Biochemist: The target is a polymerase beta nucleotidyltransferase domain-containing protein from Thermoprotei, possibly just one domain of it: MASARWCPLSEVETFRRLVKERLGSRVLVLTLFGSRAEGRSTAASDVDVAVLPAGGGVEERLALACDVAELASRAFGVPEDRVDIVFLDDESLPIELLFKAVAKGVLIYCRDAELYRDLRLRVTSEYLDFRVFKEKLGLTQAYLRALRRDLVGEGRGAAKGH

The starting design is a 77-residue minibinder: MEIMPGEVIKQAGLPESKKGFRIYREMRDALAPLGKERYDARDLLALFMEKAAAYFSEAEREEHRRRIEAWIEREEQ

The predicted pose of the binder on its target:
């Protein structure tokens, strides 16, 4: 077994332990994402955390956000206001953010490994569908720009007699 | 009427936002010495307005105040 003193993710392992010990009954999935998950963080970088709560209303979600921020602050040595939390069941999340949080993120805690695996598959599939849609829309916009050029001609550059 | 602090954040329309989380945290920190879970709704509105000053313009804060106060009046009927 590798020594704990030479774990390149020692802050992450501390966070995993704290979340499991303190929040295990309140959370279904918790991931670390963003620059710290991607290995490009500095001491000034925010800590980005995504949470799927086990349940509860608005008060529990707000309290959970505060408690996650406290634990992340302890684990990563940052002020609590440097911890950014998103909820994975927030319907307003852009699919790119959801994909980054779930598929590209580092797993901190899940209650059920099959639940997390299924979540990753669903989010990845939805993200790929979105990328195909964006590509098709981009092709339409490129076509419209080309059509405008053909029908209207070049702008001020054409005044050079060319 | 006595409510939990999170209700004010919800009625302001902020329950999933970064600003909402930060205001809630500051309210919770200010309320912690009192050792209560529920507080008078209008006292919580005043506290929300104090903490929201760091995050919103005066016009935005007034819009939040009006929304929360209208909700309080409806619930007191």
């Amino acid at each position: 077994m590798a020594s704990a003193r030479w774990c390149p993710l020692s802050e992450v392992e501390t966070f995993r332990r704290l979340v499991k010990e303190r929040l295990g009954s309140r959370v279904l999935v918790l991931t670390l994402f963003g620059s710290r998950a991607e290995g490009r963080s500095t001491a000034a970088s925010d800590v980005d955390v995504a949470v799927l709560p086990a349940g509860g209303g608005v008060e529990e979600r707000l309290a959970l956000a505060c408690d996650v921020a406290e634990l992340a602050s302890r684990a990563f040595g940052v002020p609590e206001d440097r911890v950014d939390i998103v909820f994975l069941d927030d319907e307003s999340l852009p699919i790119e953010l959801l994909f980054k949080a779930v598929a590209k993120g580092v797993l901190i805690y899940c209650r059920d490994a099959e639940l997390y695996r299924d979540l990753r598959l669903r989010v990845t599939s939805e993200y790929l569908d979105f990328r195909v849609f964006k590509e098709k829309l981009g092709l339409t916009q490129a076509y419209l720009r080309a059509l405008r050029r053909d029908l209207v001609g070049e702008g001020r550059g054409a005044a050079k007699g060319h | 009427m006595e409510i939990m602090p999170g209700e004010v954040i919800k009625q302001a329309g902020l329950p999933e936002s970064k600003k909402g989380f930060r205001i809630y945290r500051e309210m919770r920190d200010a309320l912690a010495p009192l050792g209560k879970e529920r507080y008078d709704a209008r006292d919580l509105l005043a506290l929300f307005m104090e903490k929201a000053a760091a995050y919103f313009s005066e016009a935005e804060r007034e819009e939040h105040r009006r929304r929360i106060e209208a909700w309080i009046e409806r619930e007191e009927q």

Where does it sit?

Structural biologist: Its first two helices meet a target helix bearing V58, E59, L62, A65 and C66. The second also reaches the target's acidic E80, D81 and D84, and the strand residues I85 and F87. These structures and all the binding effects, however plausible, are computed rather than measured.

Biochemist: Call the best design so far the parent. What does the first round, E7L/K18Y, do?

Structural biologist: Binder E7 only grazes target E59, while K18 forms a salt bridge with target D84. Predicted binding is weaker. L7 hardly engages, and Y18 trades the salt bridge for a hydrogen bond to the target's D81 backbone. Losing the charge pair may be the cost, though neither mutation is isolated.

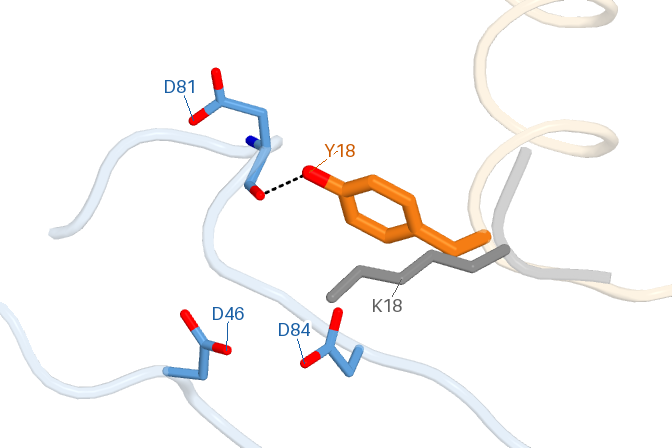
K18Y is shown with the old side chain in gray, the new in orange, and target D46, D81 and D84 in blue. Dashes in these pictures mark polar contacts in a single prediction; the text goes by what most predictions agree on, which may be fewer bonds.

Biochemist: And R28L, in the second helix?

Structural biologist: R28 pairs with target D67. The modelled interface deteriorates. Leucine finds no lasting partner, probably because it is short and uncharged, and new packing of binder K18 against target D81 doesn't compensate.

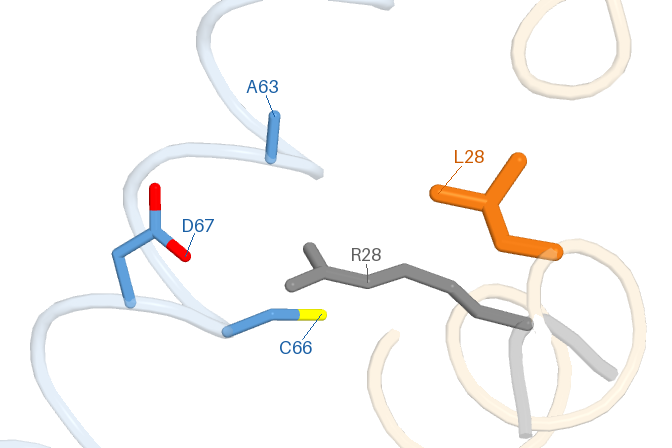
R28L is shown beside target A63, C66 and D67.

Biochemist: What about P5Y, in the first helix?

Structural biologist: P5 just brushes target E59. The variant greatly underperforms in silico and has no reliable placement on the target. So faint a contact doesn't explain that.

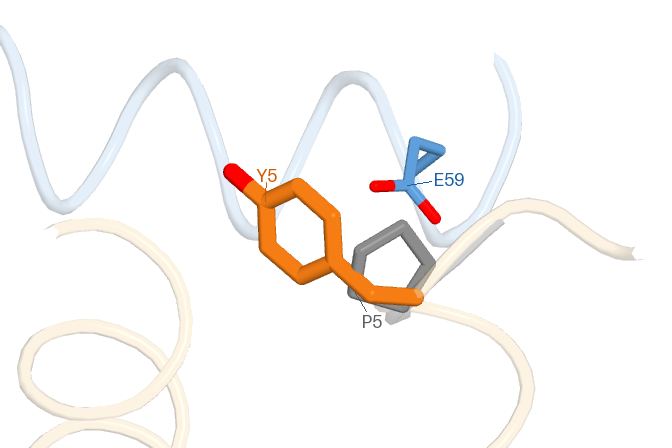
P5Y is laid onto the parent's pose near target E59.

Biochemist: And P5R?

Structural biologist: It replaces the same proline at the edge of target E59. Predicted affinity is lower. Arginine also only skims E59, forming no salt bridge. Proline's rigid ring may matter more for shaping the start of the helix than for any contact.

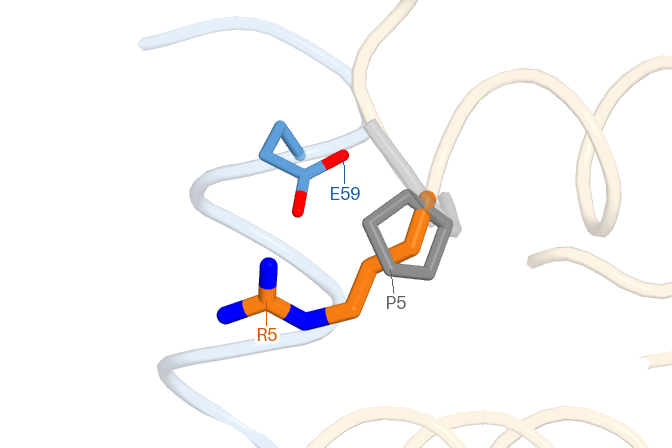
P5R is shown near target E59.

Biochemist: How does M4V/R25I fare?

Structural biologist: Binder M4 rests on target E59, while R25 lies against target C66 and pairs with E80. Predicted binding is much weaker, and no dependable pose emerges. Isoleucine cannot make that salt bridge, but either mutation could be responsible.

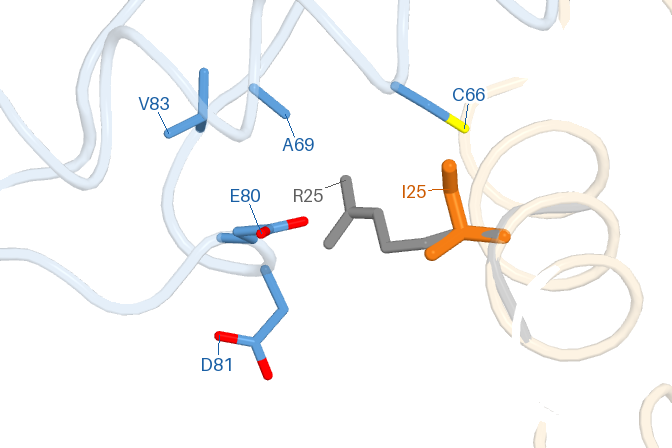
R25I is overlaid on the parent's pose near target C66, A69 and E80.

Biochemist: What happens with K18R?

Structural biologist: K18 supplies the salt bridge to target D84. The modelled interface deteriorates sharply, leaving the binder's position uncertain. Positive charge alone seems insufficient; arginine's larger head may fit poorly here.

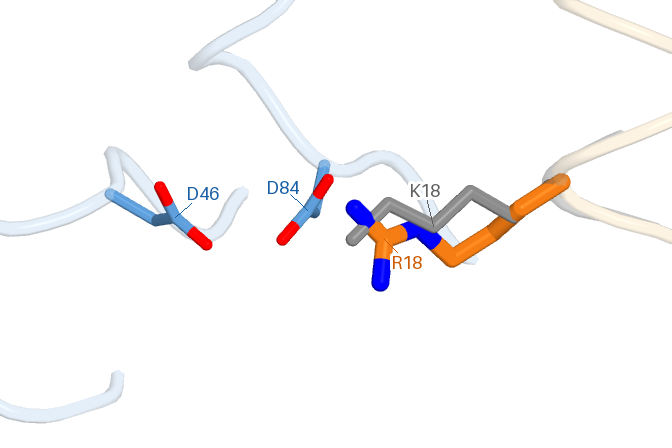
K18R is laid onto the parent's pose beside target D46 and D84.

Biochemist: And P5Q/R28E?

Structural biologist: P5 lightly touches target E59, and R28 pairs with target D67. Predicted affinity is far lower, with no trustworthy pose to inspect. Glutamate could repel D67, though losing the proline may also contribute.

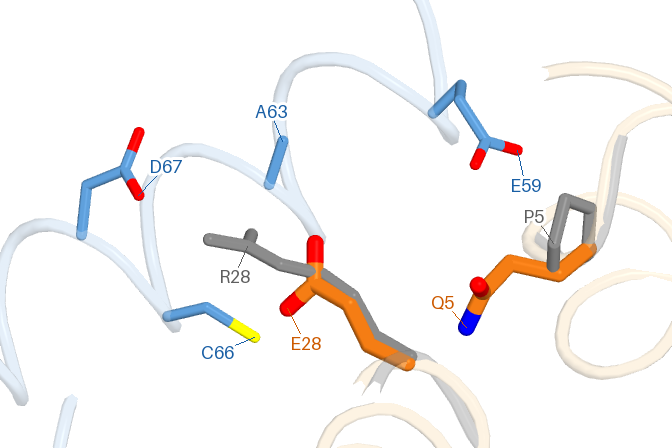
P5Q/R28E is overlaid on the parent's pose with target E59, C66 and D67.

Biochemist: What does P15M do, in the loop between those helices?

Structural biologist: P15 scarcely reaches target V58 and L62. The modelled interface improves, and this becomes the parent. Methionine settles against target V58, R61 and L62, so its flexible, nonpolar chain probably covers surface that proline leaves open. Binder R28 loses its salt bridge to target D67, suggesting that pairing is dispensable in this setting.

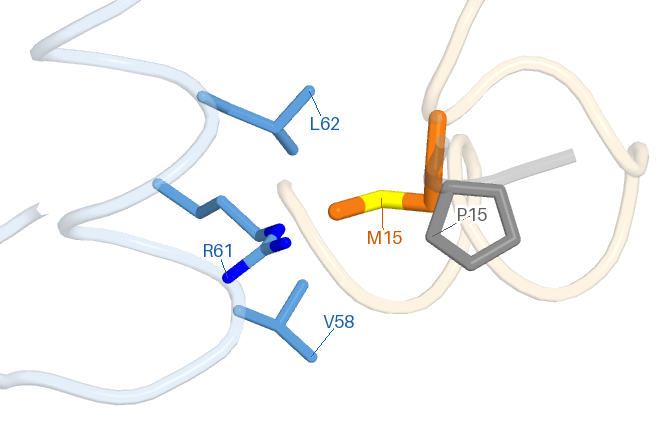
P15M is shown with target V58, R61 and L62.

Biochemist: How about E16R/F21L/R25F?

Structural biologist: E16 sits near the like-charged target D90, F21 contacts target L62, A65 and I85, and R25 meets target C66 and E80. The variant underperforms in silico. R16 gains a salt bridge to target D90 and a hydrogen bond to S92, and binder R28 regains target D67. But L21 touches only target A65 and C66, and F25 keeps C66 without the E80 pairing. Those losses may outweigh the gains.

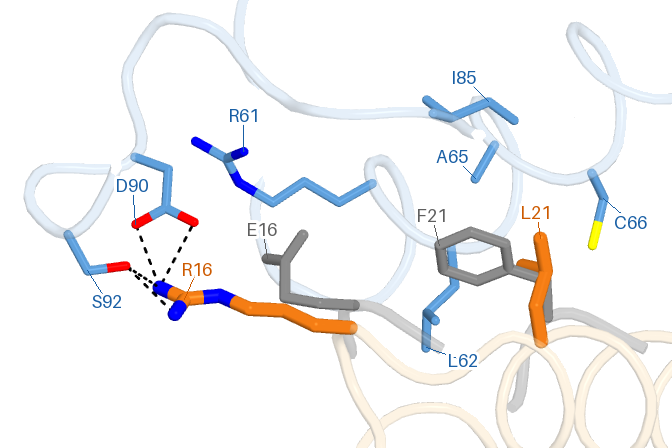
E16R/F21L is shown with target L62, A65, C66, I85, D90 and S92.

Biochemist: What comes of Y24M?

Structural biologist: Y24, in the second helix, lies against target E59 and L62 and hydrogen-bonds to E59. Predicted binding is far weaker, and the binder cannot be placed reliably. Methionine lacks both the ring and the hydroxyl, so either might matter.

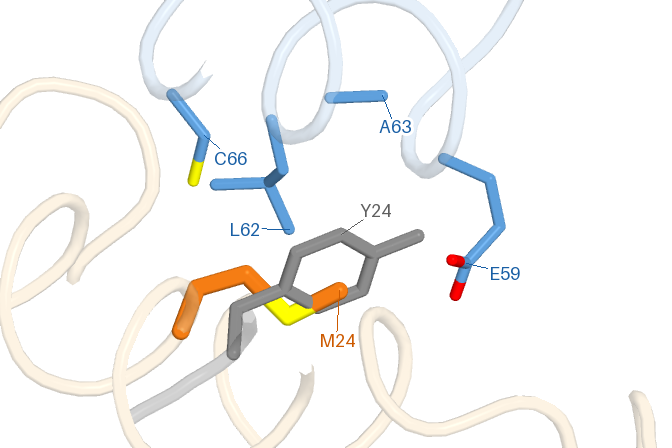
Y24M is laid onto the parent's pose near target E59, L62 and C66.

Biochemist: And E16N/Y24F?

Structural biologist: E16 is still near target D90, and Y24 still contacts target E59 and L62. Predicted affinity is higher, so both mutations carry forward. N16 hydrogen-bonds to D90, plausibly relieving repulsion between the acids. F24 gives up the hydrogen bond but sits against target E59, L62 and C66, suggesting that the ring is what counts.

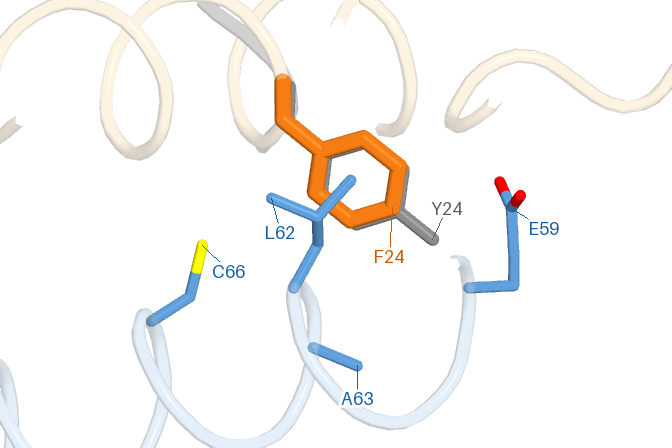
Y24F is shown beside target E59, L62 and C66.

Biochemist: What about K18W/R25I?

Structural biologist: In this parent, K18 pairs with target D84 and hydrogen-bonds to the D81 backbone. R25 likewise engages target E80 and the C66 backbone. The modelled interface deteriorates greatly. W18 leans on target E80 and D81, with a hydrogen bond to E80, while I25 retains only packing with C66. Both salt bridges disappear, probably a poor exchange on such an acidic patch.

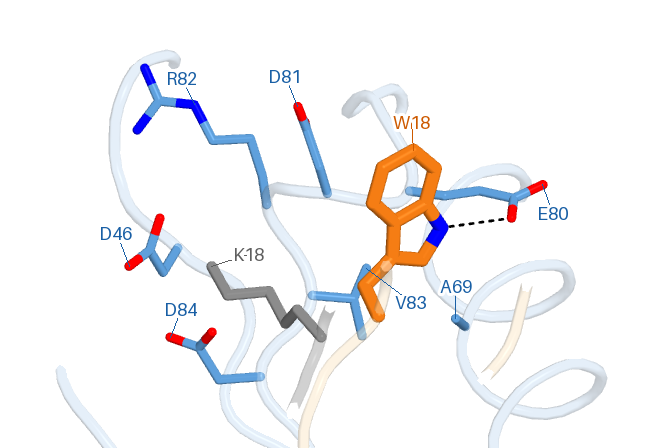
K18W is shown with target E80, D81 and D84.

Biochemist: What does the reversal F24Y show?

Structural biologist: F24 contacts target E59, L62 and C66. Predicted binding is essentially unchanged, and the parent keeps phenylalanine. Tyrosine preserves that packing and restores the hydrogen bond to E59, apparently to little effect. This points to E16N as the source of the earlier gain.

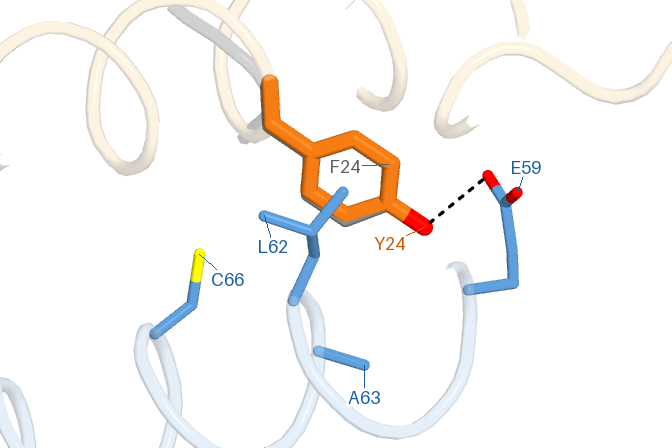
F24Y is shown near target E59, L62 and C66.

Biochemist: And M1P/S17T/F21W?

Structural biologist: Binder M1 and S17 have no persistent partners, while F21 lies against target L62, A65, I85 and F87. This variant outperforms the parent in silico and replaces it. P1 and T17 remain unengaged, and W21 covers target A65, C66, A69 and I85. Binder N16 gains a hydrogen bond to target R61, and K18 gains one to the target's V83 backbone, plus packing with D84. The larger ring is the likeliest cause, although this round doesn't isolate it.

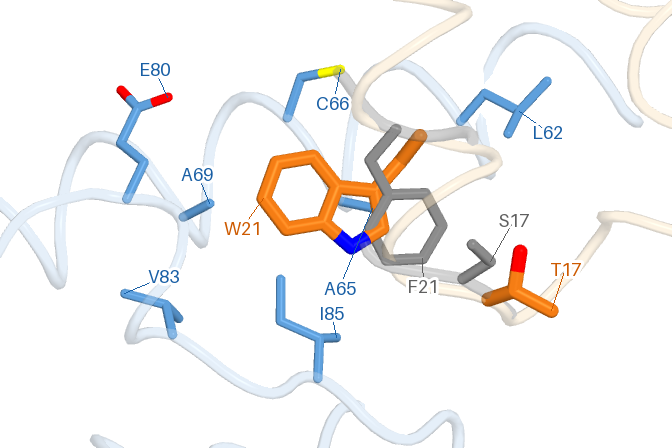
S17T/F21W is shown with target A65, C66, A69 and I85.

Biochemist: How does P5V/N16H/F24L turn out?

Structural biologist: P5 grazes target E59, N16 engages target R61 and D90, and F24 rests on target E59 and L62. Predicted affinity is much lower. No convincing pose remains, so the cause is unresolved, though earlier rounds suggest that losing the proline or the ring could hurt.

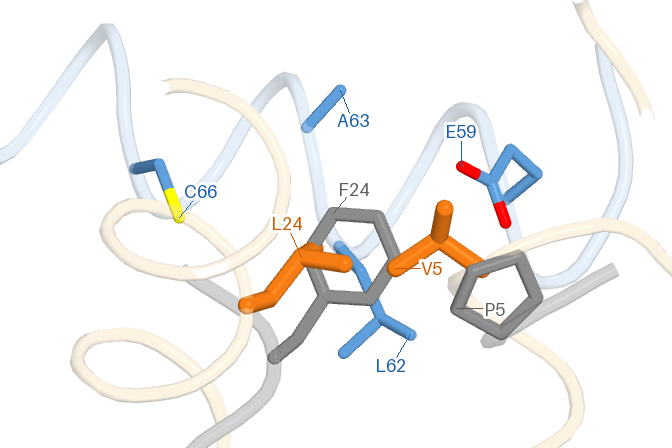
P5V/F24L is shown beside target E59, L62 and C66.

Biochemist: And W21M alone?

Structural biologist: W21 spans target A65, C66, A69 and I85. The variant underperforms in silico by a wide margin. Methionine keeps only A65, and the binder's hydrogen bonds from N16 to target R61 and from K18 to target V83 vanish. The broad indole may both cover the patch and steady its neighbours.

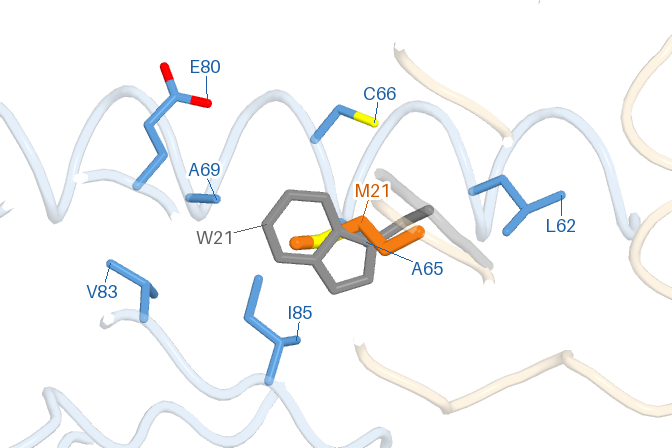
W21M is shown with target A65, C66, A69 and I85.

Biochemist: What happens with F24H/R25H?

Structural biologist: F24 meets target E59 and L62, while R25 holds target C66 and E80. Predicted binding is much weaker. H24 hydrogen-bonds to E59 and still touches L62, but H25 keeps only packing with C66. Binder W21 loses target C66 and A69, and N16 loses its bond to target R61. New salt bridges from binder R22 to target E80 and R28 to target E59 don't compensate. Small, polar and mostly neutral, histidine may be a poor substitute at either position.

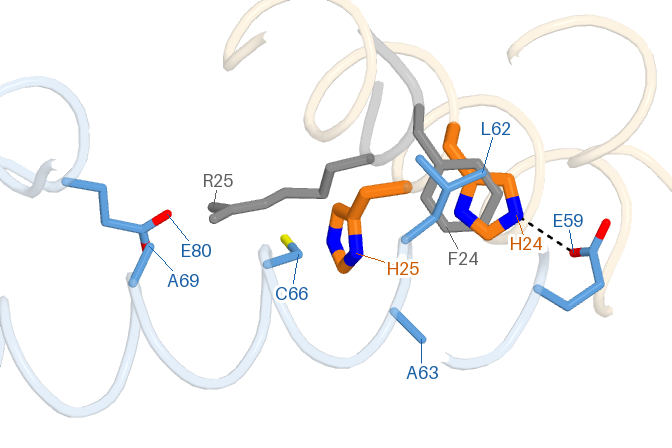
F24H/R25H is shown near target E59, L62, C66 and E80.

Biochemist: How about W21N/R22H/R25Y?

Structural biologist: W21 covers the patch around target A65, R22 leans on target D81, and R25 engages target C66 and E80. The modelled interface deteriorates. N21 touches only A65, H22 keeps D81, and Y25 lies against C66 and E80 without a salt bridge. Binder K18 also loses its bond to target V83. Added contacts from binder F24 and R28 to target C66, and R28 to target D67, may soften those losses.

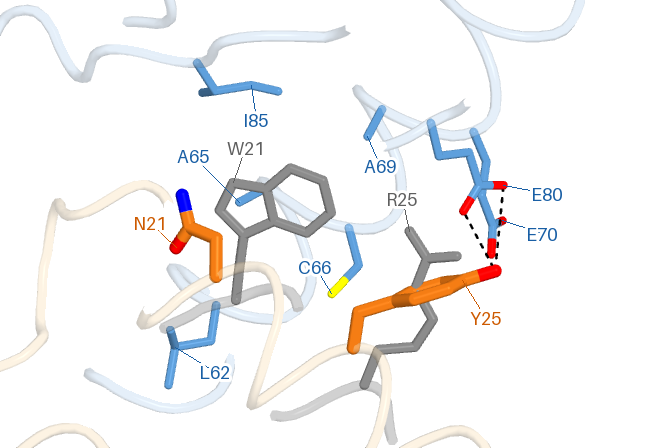
W21N/R25Y is shown with target A65, C66, A69, E80 and I85.

Biochemist: And D29R/E37S?

Structural biologist: Neither binder residue has a stable contact with the target. Predicted affinity is about the same, so the parent stays. R29 pairs with target E80, while S37 remains unengaged. Binder R22 and R25 gain polar contacts with target D81, but K18 loses its hydrogen bonds to the target's D81 and V83 backbone. The changes may simply cancel.

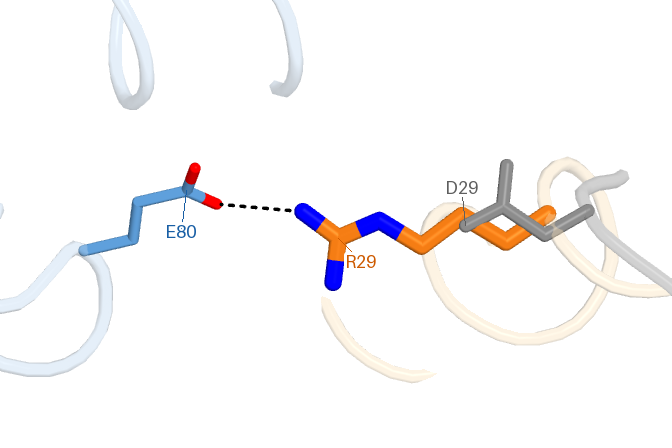
D29R is shown beside target E80.

Biochemist: Which design is best overall?

Structural biologist: The one carrying M1P/P15M/E16N/S17T/F21W/Y24F. Its predicted binding is far stronger than the starting design's, and its interface is modelled with confidence. Its sequence is: PEIMPGEVIKQAGLMNTKKGWRIFREMRDALAPLGKERYDARDLLALFMEKAAAYFSEAEREEHRRRIEAWIEREEQ

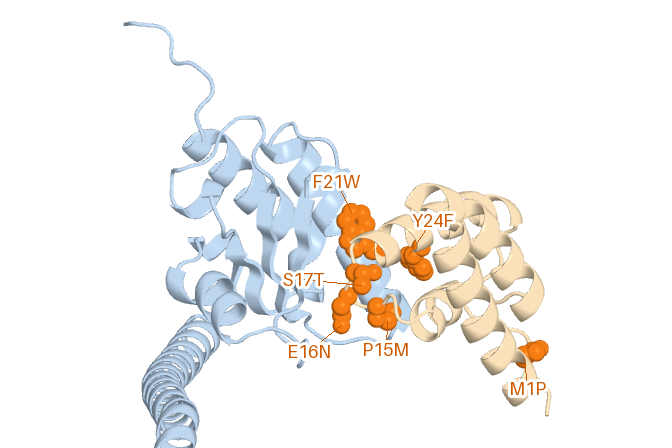
The whole final complex is shown with the target in pale blue, the binder in pale orange, and side chains that differ from the start as orange spheres.

Biochemist: So what does this target want from a binder?

Structural biologist: The predictions favor nonpolar coverage of the target helix. On the binder, that means methionine at 15 against target V58, R61 and L62, a large aromatic at 21 reaching from target A65 to I85, and phenylalanine or tyrosine at 24 over target E59 and L62. Binder M4, I9 and K10 add packing, and the G6 backbone hydrogen-bonds to target E59, though none of these is tested alone.

Around that core, they favor lysine at 18 for target D84, arginine at 25 for target E80, and neutral, polar asparagine at 16 near target R61 and D90. They argue against replacing binder P5 or K18, shrinking 21, losing the six-membered ring at 24, or leaving an acid at 16. Binder R28 also seems worth keeping, although its salt bridge comes and goes. Extra salt bridges elsewhere bring no predicted gain in the variants that give up core contacts.